# Nanobody substitutions against a Methanohalophilus acyltransferase

The target was an acyltransferase from the archaeal genus Methanohalophilus, possibly just one domain of the full protein. The site was made up mostly of loops and a few strand residues, with acidic and polar side chains lying among prolines, glycines and isoleucines.

Target sequence: MRGVNIGNNVYVGYDVVFDRIHPELITVGDYSEIGDKCIISAHSRGTLTTRHAYPRKMEPIEIGSGVSITPGCIIIQGVTIGNDSIIGVGSVVSRDIPPNSLAMGYPARVIKKIGKEEQDKES

The binder was a 115-residue nanobody (VHH), whose starting sequence was: QVQLVESGGGLVQAGGSLRLSCAASGFTYPPGFMYWYRQAPGKEREWVAAINLRGDVTEYADSVKGRFTISRDNAKNTVYLQMNSLKPEDTAVYYCYVTQARKYWGQGTQVTVSA

The two are predicted to dock like this:
């Protein structure tokens, strides 16, 4: 119960790893789903010999409402995913994803907007 | 505890400008994306603009692109909407919106654009 800030009607798949040290920095909005084997890590750091180049980072992750994060994705510290976006299978999300977007890749890039116009036509 | 408070609405003639503000408080850390929505009488609420925490990702509805500019001041936890070249069809109640784990809406500020 403590740790991750999870909204209502959120699905979390098997073997999802939320940051064990700072789960309180992770937020998942209502109606979102996180596929199996995703890693959501709100911190990182270098070793003693590399931290001059890779200092400790501890930054919130905000996954919006209605977001679909498909299986095998990695979300790193400081990333915000806007509402109603889809993250494609196996993506590494290292930058913010705007709302209403399909993003995928290593690193994830926006492929297209999934816009309300297409939703209106199908409803 | 969590509050979003809009201000800056009012009456303006077509072609004029207004700047809306939304002050956020009560969050344990700054909201990532902050959004503006609007609702005209008799219409569904519609998205207007969004900005991420760093301010380097902005998005606009097609109907306002080029006329409206979203910005934020993280020291004040405040998001702004600069509305230029206003048209009567921009008349609406404008709402600030944030989602972290829950949906948070402001009370709204009325913008009225006269012909």
């Amino acid at each position: 119960m403590r740790g991750v800030n999870i909204g209502n009607n959120v699905y979390v798949g098997y073997d999802v790893v939320f940051d064990r040290i700072h789960p309180e920095l992770i937020t998942v909005g209502d109606y979102s789903e996180i596929g199996d084997k995703c890693i959501i890590s709100a911190h990182s750091r270098g070793t003693l010999t590399t931290r001059h180049a890779y200092p400790r980072k501890m930054e919130p992750i905000e996954i919006g409402s209605g977001v679909s994060i498909t299986p095998g994705c990695i979300i790193i510290q400081g990333v915000t995913i806007g509402n109603d976006s889809i993250i494609g299978v196996g993506s590494v999300v290292s930058r913010d994803i705007p709302p209403n977007s399909l993003a995928m890749g290593y690193p994830a890039r926006v492929i297209k907007k999934i816009g309300k116009e297409e939703q209106d036509k199908e409803s | 505890q969590v509050q979003l408070v809009e201000s800056g609405g009012g009456l303006v003639q077509a072609g004029g400008s207004l700047r809306l503000s939304c002050a956020a408080s009560g969050f344990t850390y700054p909201p990532g994306f902050m959004y503006w929505y609007r609702q005209a009488p008799g219409k569904e609420r519609e998205w207007v603009a969004a900005i991420n925490l760093r301010g380097d990702v902005t998005e606009y509805a097609d109907s306002v692109k080029g006329r409206f500019t979203i910005s934020r001041d993280n020291a004040k936890n405040t998001v702004y909407l600069q509305m230029n070249s206003l048209k009567p069809e921009d008349t609406a109640v404008y709402y600030c919106y944030v989602t972290q784990a829950r949906k948070y809406w402001g009370q709204g500020t009325q913008v009225t654009v006269s012909a």

Residues were numbered sequentially along each chain, without an antibody numbering scheme. Nothing was measured in a lab: every structure and every outcome came from computational prediction.

In the starting design, CDR1 lay against the target's Glu62, Thr80 to Asn83 and Ile97 to Pro99. CDR2 met target Asp96, Pro98, Pro99 and Lys113, while CDR3 reached Asn5, Thr27, Glu62, Gly64 and Ser65. Each mutant was made from the running best and compared with it.

## p.Gly32Ser

With p.Gly32Ser in CDR1, predicted binding was reduced. The binder's Gly32 had hydrogen-bonded through its backbone to target Glu62, but the mutant could not be placed on the target with confidence. Glycine fits tight spaces and allows backbone angles that other residues resist, so even a small side chain may have disturbed the loop. The starting design was kept.

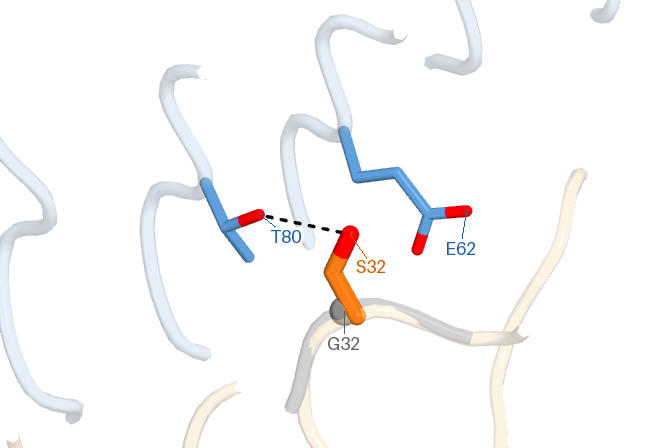
The p.Gly32Ser substitution near target Glu62 and Thr80, with the old side chain in gray, the new one in orange and target residues in blue. Each close-up shows one of several predicted models, with close polar atoms joined by dashes; the discussion ignores those that don't recur across predictions.

## p.Tyr35Trp

The p.Tyr35Trp mutant underperformed the starting design in silico and was dropped. Tyr35, in CDR1, had packed against the target's Asn83 and Pro99 and hydrogen-bonded to the Asn83 backbone. No reliable complex was modelled with tryptophan. Although still aromatic, it has a different shape and lacks the hydroxyl that probably made that bond.

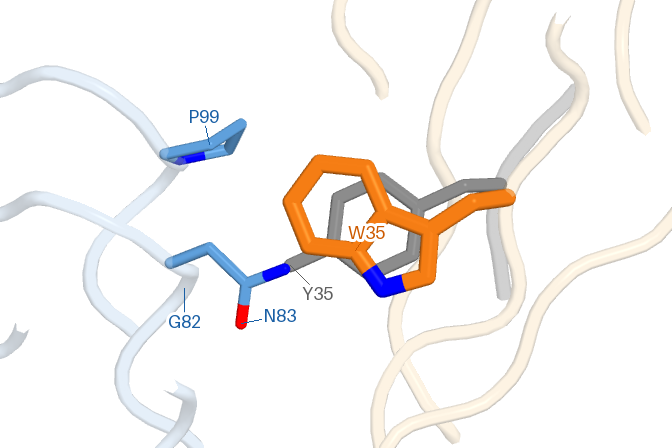
Close-up of p.Tyr35Trp with target Gly82, Asn83 and Pro99.

## p.Ala101Ser

In CDR3, p.Ala101Ser scored below the running best and was not retained. The binder's alanine had rested against target Asn5, and with serine the binding position became uncertain. That lost contact did not readily explain why adding just a hydroxyl should matter so much.

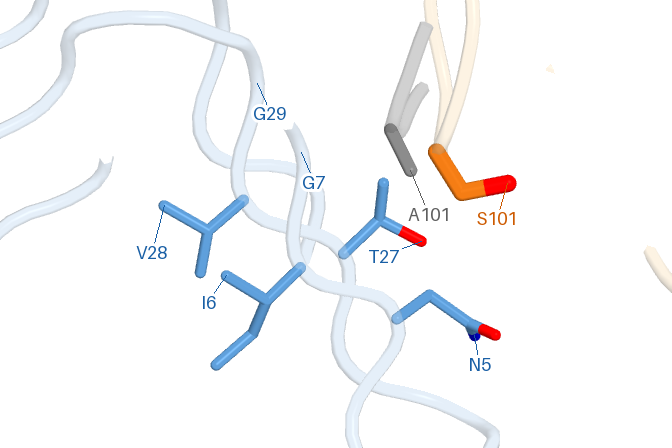
The p.Ala101Ser substitution beside target Asn5 to Gly7 and Thr27 to Gly29.

## p.Pro30Tyr

Predicted binding was weaker with p.Pro30Tyr, so the starting design stood. The binder's Pro30 had only grazed target Glu62, yet the mutant had no dependable docked arrangement. Proline restricts the backbone, and its value may have lain in holding CDR1 in shape.

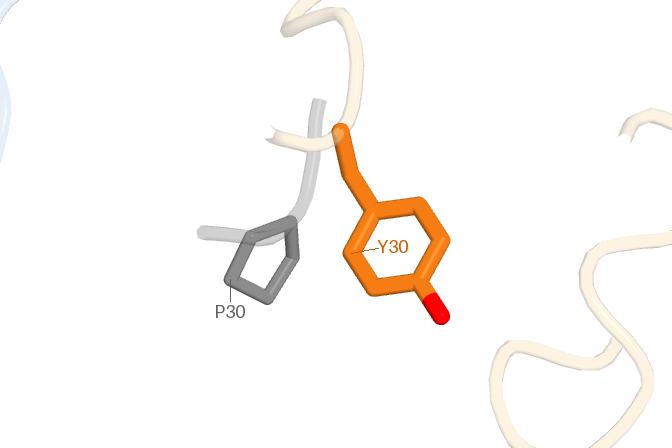
Close-up of p.Pro30Tyr, with no target residue near enough to be drawn.

## p.Phe33Trp

The p.Phe33Trp mutant outperformed the starting design in silico and became the running best. Phe33, in CDR1, had packed into a patch formed by target Thr80, Ile81, Gly82, Ile97, Pro98 and Pro99. Tryptophan kept all of that packing and added hydrogen bonds to Thr80 and to the backbones of Thr80 and Ile97.

The indole ring combines a broad nonpolar face with an NH donor, which probably suited a patch mixing hydrophobic side chains with exposed polar groups. Elsewhere, binder Thr99 gained a hydrogen bond to target Asn83, while binder Tyr29 and Val57 stopped packing against target Glu62 and Pro98, respectively.

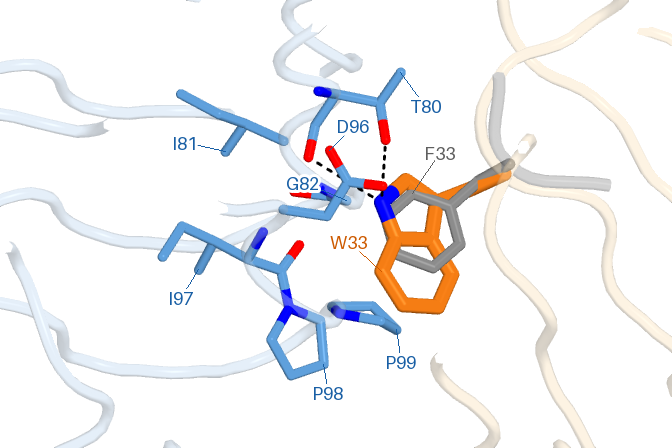
The p.Phe33Trp substitution among target Thr80 to Gly82 and Asp96 to Pro99.

## p.Thr99Leu and p.Gln100Arg

Together, p.Thr99Leu and p.Gln100Arg were predicted to diminish binding sharply, and both were discarded. In CDR3, Thr99 had packed against target Ser65 and hydrogen-bonded to Asn83, while its neighbour Gln100 had packed against target Thr27 and hydrogen-bonded to Glu62.

The mutant yielded no trustworthy complex. Leucine cannot replace a hydroxyl, and arginine adds length and charge, so either might have upset this polar region. Their effects could not be separated.

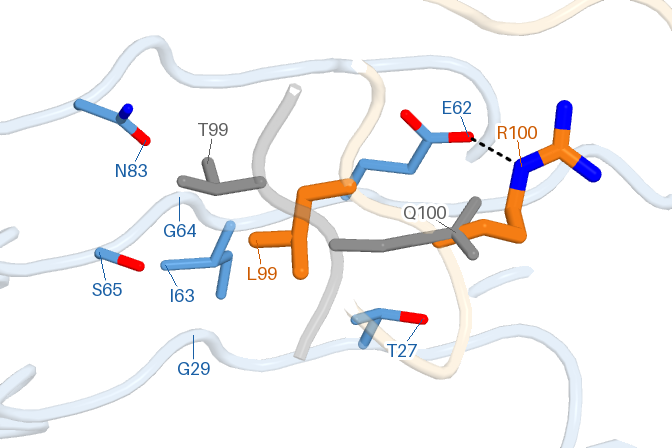
Close-up of p.Thr99Leu and p.Gln100Arg with target residues including Thr27, Glu62, Ser65 and Asn83.

## p.Trp33His and p.Ala101Tyr

The mutant combining p.Trp33His with p.Ala101Tyr scored far below the running best and went no further. The binder's Trp33 had been packed and hydrogen-bonded between target Thr80 and Ile97, and its Ala101 had by then formed a backbone-to-backbone hydrogen bond with target Asp30.

No convincing placement emerged for the mutant. Shrinking the CDR1 ring or adding bulk to CDR3 could each have been responsible, and this pair alone could not show which.

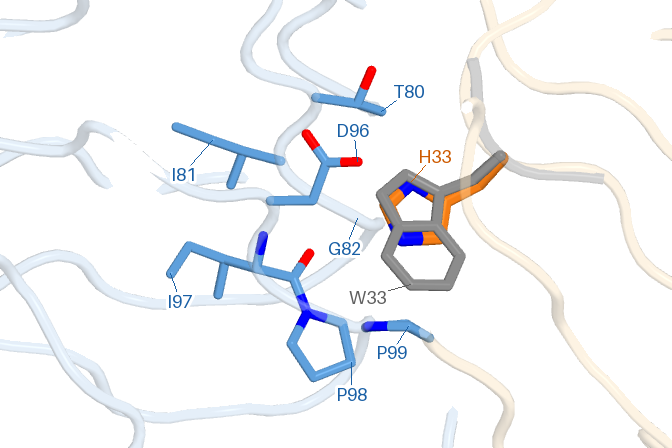
The p.Trp33His substitution with target Thr80 to Gly82 and Asp96 to Pro99.

## p.Tyr29Val

Predicted binding was improved by p.Tyr29Val, which was carried forward alongside Trp33. In CDR1, Tyr29 had hydrogen-bonded to the backbone of target Glu24 and packed against Leu25 and Pro60. Valine retained only the Pro60 contact.

The binder's Gln100 gained a backbone-to-backbone hydrogen bond with target Gly29 but lost its bond to Glu62, and binder Thr99 lost its bond to target Asn83. These contacts did not explain the improvement, although a compact hydrophobic residue may have let the loop settle more easily.

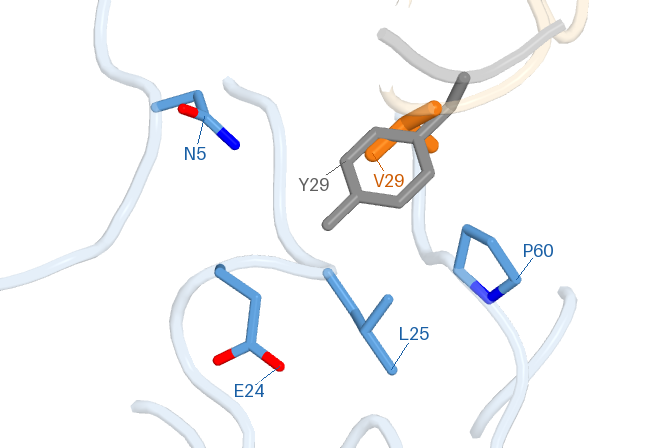
Close-up of p.Tyr29Val with target Asn5, Glu24, Leu25 and Pro60.

## p.Tyr97Gln

With p.Tyr97Gln, predicted binding was much stronger, and this mutant took over as the running best. The binder's Tyr97, in CDR3, had made only marginal contact with target Ser65 and Asn83. Glutamine formed a hydrogen bond to Asn83, plausibly because its flexible amide could reach a partner that the rigid ring could not.

The rest of CDR3 adjusted as well. Thr99 regained its hydrogen bond to target Asn83, and binder Lys103 packed against target Ser65 and bonded through its backbone to Asp30. Binder Gln100 gave up its contacts with target Thr27 and Gly29. The benefit may therefore have involved the seating of the whole loop.

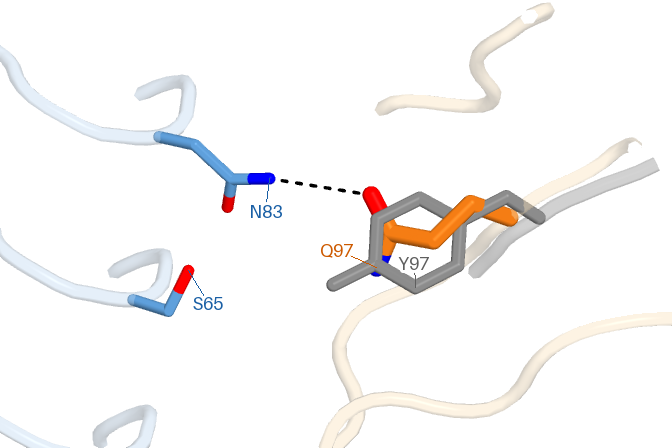
The p.Tyr97Gln substitution next to target Ser65 and Asn83.

## p.Ala101Asn and p.Arg102His

The CDR3 pair p.Ala101Asn and p.Arg102His scored above the running best, and both were adopted. Binder Asn101 kept the backbone-to-backbone hydrogen bond with target Asp30 but lost alanine's packing against Asn5 and Ile6. Binder Arg102 had packed against target Asn8 and formed a salt bridge with Asp30, whereas histidine packed directly against Asp30 and hydrogen-bonded to it.

Binder Asn52 also gained packing against target Asp96, and binder Lys103 lost its backbone bond to target Asp30. A close polar fit may have served better than an exposed salt bridge, but neither substitution could be credited alone.

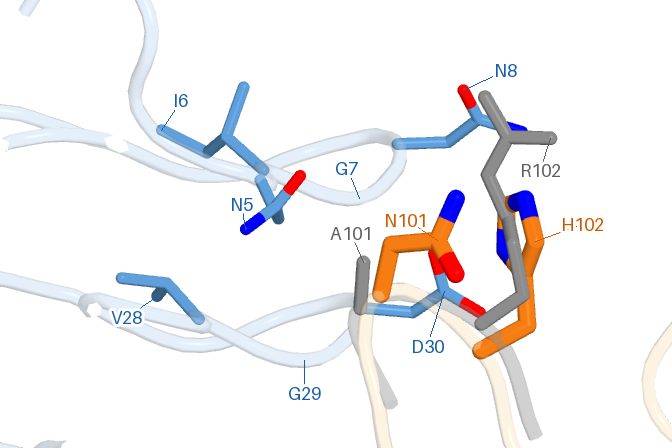
Close-up of p.Ala101Asn and p.Arg102His with target Asn5 to Asn8 and Val28 to Asp30.

## p.Trp33His

On its own, p.Trp33His greatly reduced predicted binding, and tryptophan stayed. Histidine preserved the backbone hydrogen bond to target Glu62, a hydrogen bond to Thr80 and the packing against Thr80, Ile81 and Gly82. It lost the bonds to the target's Thr80 and Ile97 backbones and all packing against Ile97, Pro98 and Pro99. Binder Lys65 also came near the similarly charged target Lys113.

Comparing the three rings suggested that this patch needed both reach and hydrogen bonding. Phenylalanine offered the first, histidine some of the second, and tryptophan both.

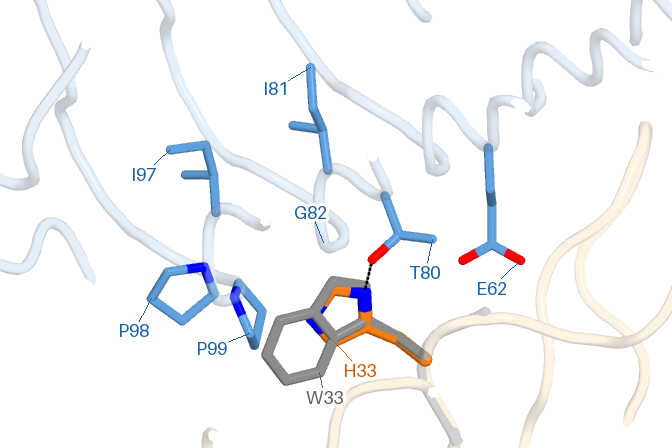
The p.Trp33His substitution with target Glu62, Thr80 to Gly82 and Ile97 to Pro99.

## p.Leu53Asp

The CDR2 substitution p.Leu53Asp was predicted to diminish binding and was left out. Leucine had only brushed target Asp96, and aspartate put a negative charge beside that acidic residue. Binder Arg54 gained a salt bridge to target Asp96, and binder Asp56 was no longer close to it, but these changes apparently did not offset the likely repulsion. Binder Lys65 again approached target Lys113.

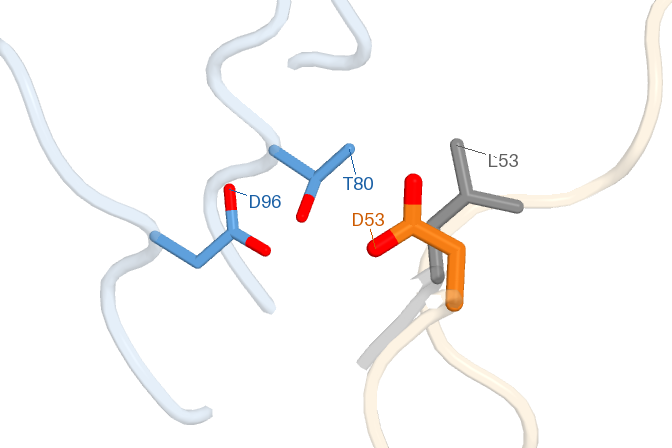
Close-up of p.Leu53Asp with target Thr80 and Asp96.

## p.Lys103Asn

The p.Lys103Asn mutant underperformed by a wide margin in silico, leaving the running best unchanged. In CDR3, lysine had packed against target Ser65. Asparagine instead hydrogen-bonded to target Asp30, and the nanobody shifted on the target.

Binder Tyr35 gained a hydrogen bond to target Asn83, and binder Thr99 left target Ser65 to pack against and bond with Glu62. However, binder Gln97 lost its bond to target Asn83, and binder Asn52 lost its packing against target Asp96. Lysine's long side chain may have helped hold CDR3 in its more favorable position.

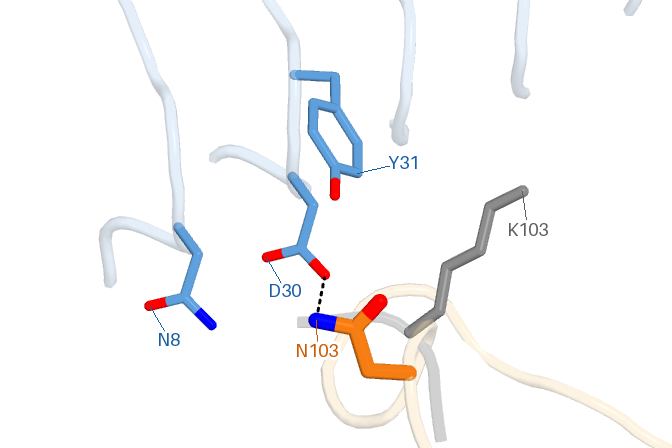
The p.Lys103Asn substitution near target Asn8, Asp30 and Tyr31, with the old binder laid onto the new pose.

## p.Glu59Tyr and p.His102Met

Predicted binding was far weaker when p.Glu59Tyr was combined with p.His102Met, and neither was kept. Glu59, in CDR2, had packed against target Pro98 and formed a salt bridge with Lys113. His102, in CDR3, had packed against and hydrogen-bonded to target Asp30.

The mutant's position on the target could not be predicted reliably. Tyrosine removed a complementary charge and methionine removed a polar ring, so either or both could have caused the decline.

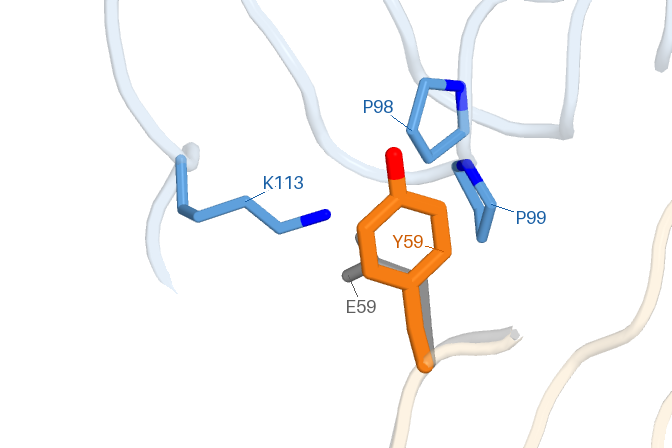
Close-up of p.Glu59Tyr with target Pro98, Pro99 and Lys113, with the mutant laid onto the earlier design's pose.

## p.Asn101Leu

With p.Asn101Leu, the design scored below the running best, so asparagine remained. Leucine kept the backbone-to-backbone hydrogen bond with target Asp30 and added packing against Asn5, Ile6, Gly7 and Thr27. In CDR1, however, Val29 lost contact with target Pro60 and Trp33 lost contact with target Ile81. Extra packing at the CDR3 tip may thus have come at the expense of the fit elsewhere.

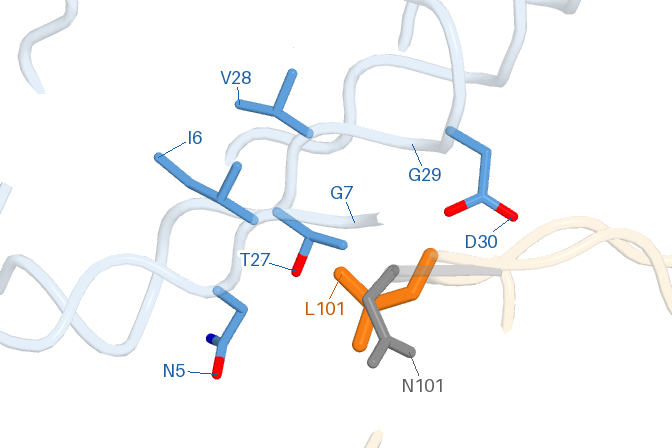
The p.Asn101Leu substitution beside target Asn5 to Gly7 and Thr27 to Asp30.

## p.Asn52Val and p.Leu53Ile

The CDR2 pair p.Asn52Val and p.Leu53Ile strongly reduced predicted binding and was set aside. Binder Val52 still packed against target Asp96 but could not make asparagine's hydrogen bond, and binder Ile53 had no consistent target contact.

Binder Arg54 gained a salt bridge to target Asp96 and a hydrogen bond to the Gly78 backbone. Binder His102 picked up packing against target Gly7, while binder Trp33 lost it against target Ile81. The missing Asp96 hydrogen bond was a plausible cause, though adjacent beta-branched residues might also have strained the loop, and neither substitution was tested alone.

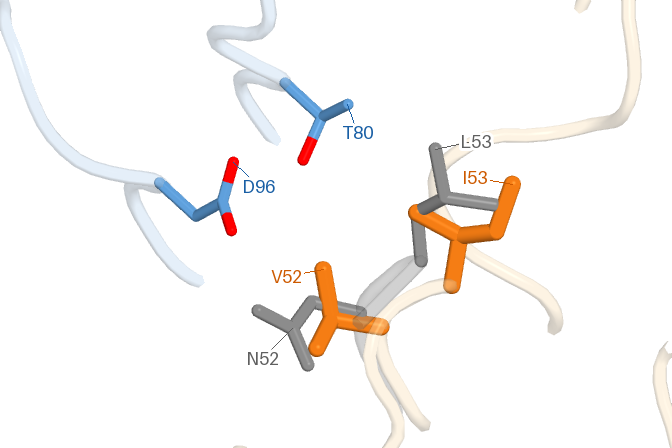
Close-up of p.Asn52Val and p.Leu53Ile with target Thr80 and Asp96.

## p.Tyr35Pro

The p.Tyr35Pro mutant scored well below the running best, a large loss, and was rejected. The binder's tyrosine had still been bonded to the target's Asn83 backbone and packed against Asn83 and Pro99. With proline, no credible complex was found. Like tryptophan, proline lacks the hydroxyl, and it also removes the aromatic ring and could distort the binder's backbone.

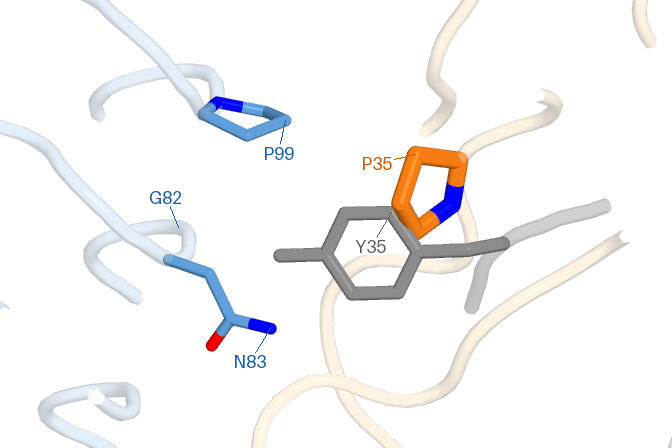
The p.Tyr35Pro substitution with target Gly82, Asn83 and Pro99.

## The final design

The best design overall carried p.Tyr29Val, p.Phe33Trp, p.Tyr97Gln, p.Ala101Asn and p.Arg102His. It scored far above the starting design, and its interface was predicted with confidence.

Final sequence: QVQLVESGGGLVQAGGSLRLSCAASGFTVPPGWMYWYRQAPGKEREWVAAINLRGDVTEYADSVKGRFTISRDNAKNTVYLQMNSLKPEDTAVYYCQVTQNHKYWGQGTQVTVSA

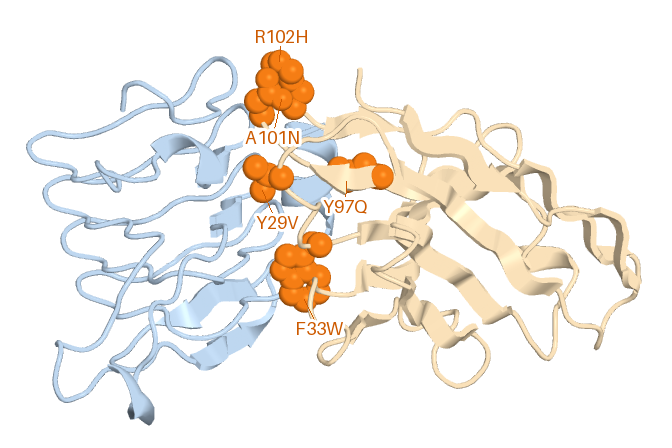
The whole final complex, with the target in pale blue, the binder in pale orange and side chains that differ from the start as orange spheres.

## What the predictions favored at this site

In CDR1, the predictions favored tryptophan at binder position 33, spanning target Thr80 to Gly82 and Ile97 to Pro99 while hydrogen-bonding to the backbone. They also favored binder Tyr35 against target Asn83, a compact valine at binder position 29 by target Leu25 and Pro60, and keeping the binder's Pro30 and Gly32.

In CDR3, they favored polar partners for the target's polar loops. Binder Gln97 and Thr99 bonded to target Asn83, binder Asn101 and His102 engaged target Asp30, and the long binder Lys103 lay against target Ser65. In CDR2, the best design paired Asn52 with target Asp96 and Glu59 with target Lys113. Support for binder positions 52, 59, 99 and 102 came only from paired substitutions and was less certain.

The predictions disfavored a small ring at binder position 33, replacing Tyr35, shortening Lys103 to asparagine, serine or leucine at position 101, and an added acid beside target Asp96. New local contacts did not guarantee stronger predicted binding, especially when binder Trp33 or Gln97 lost part of its hold on the target.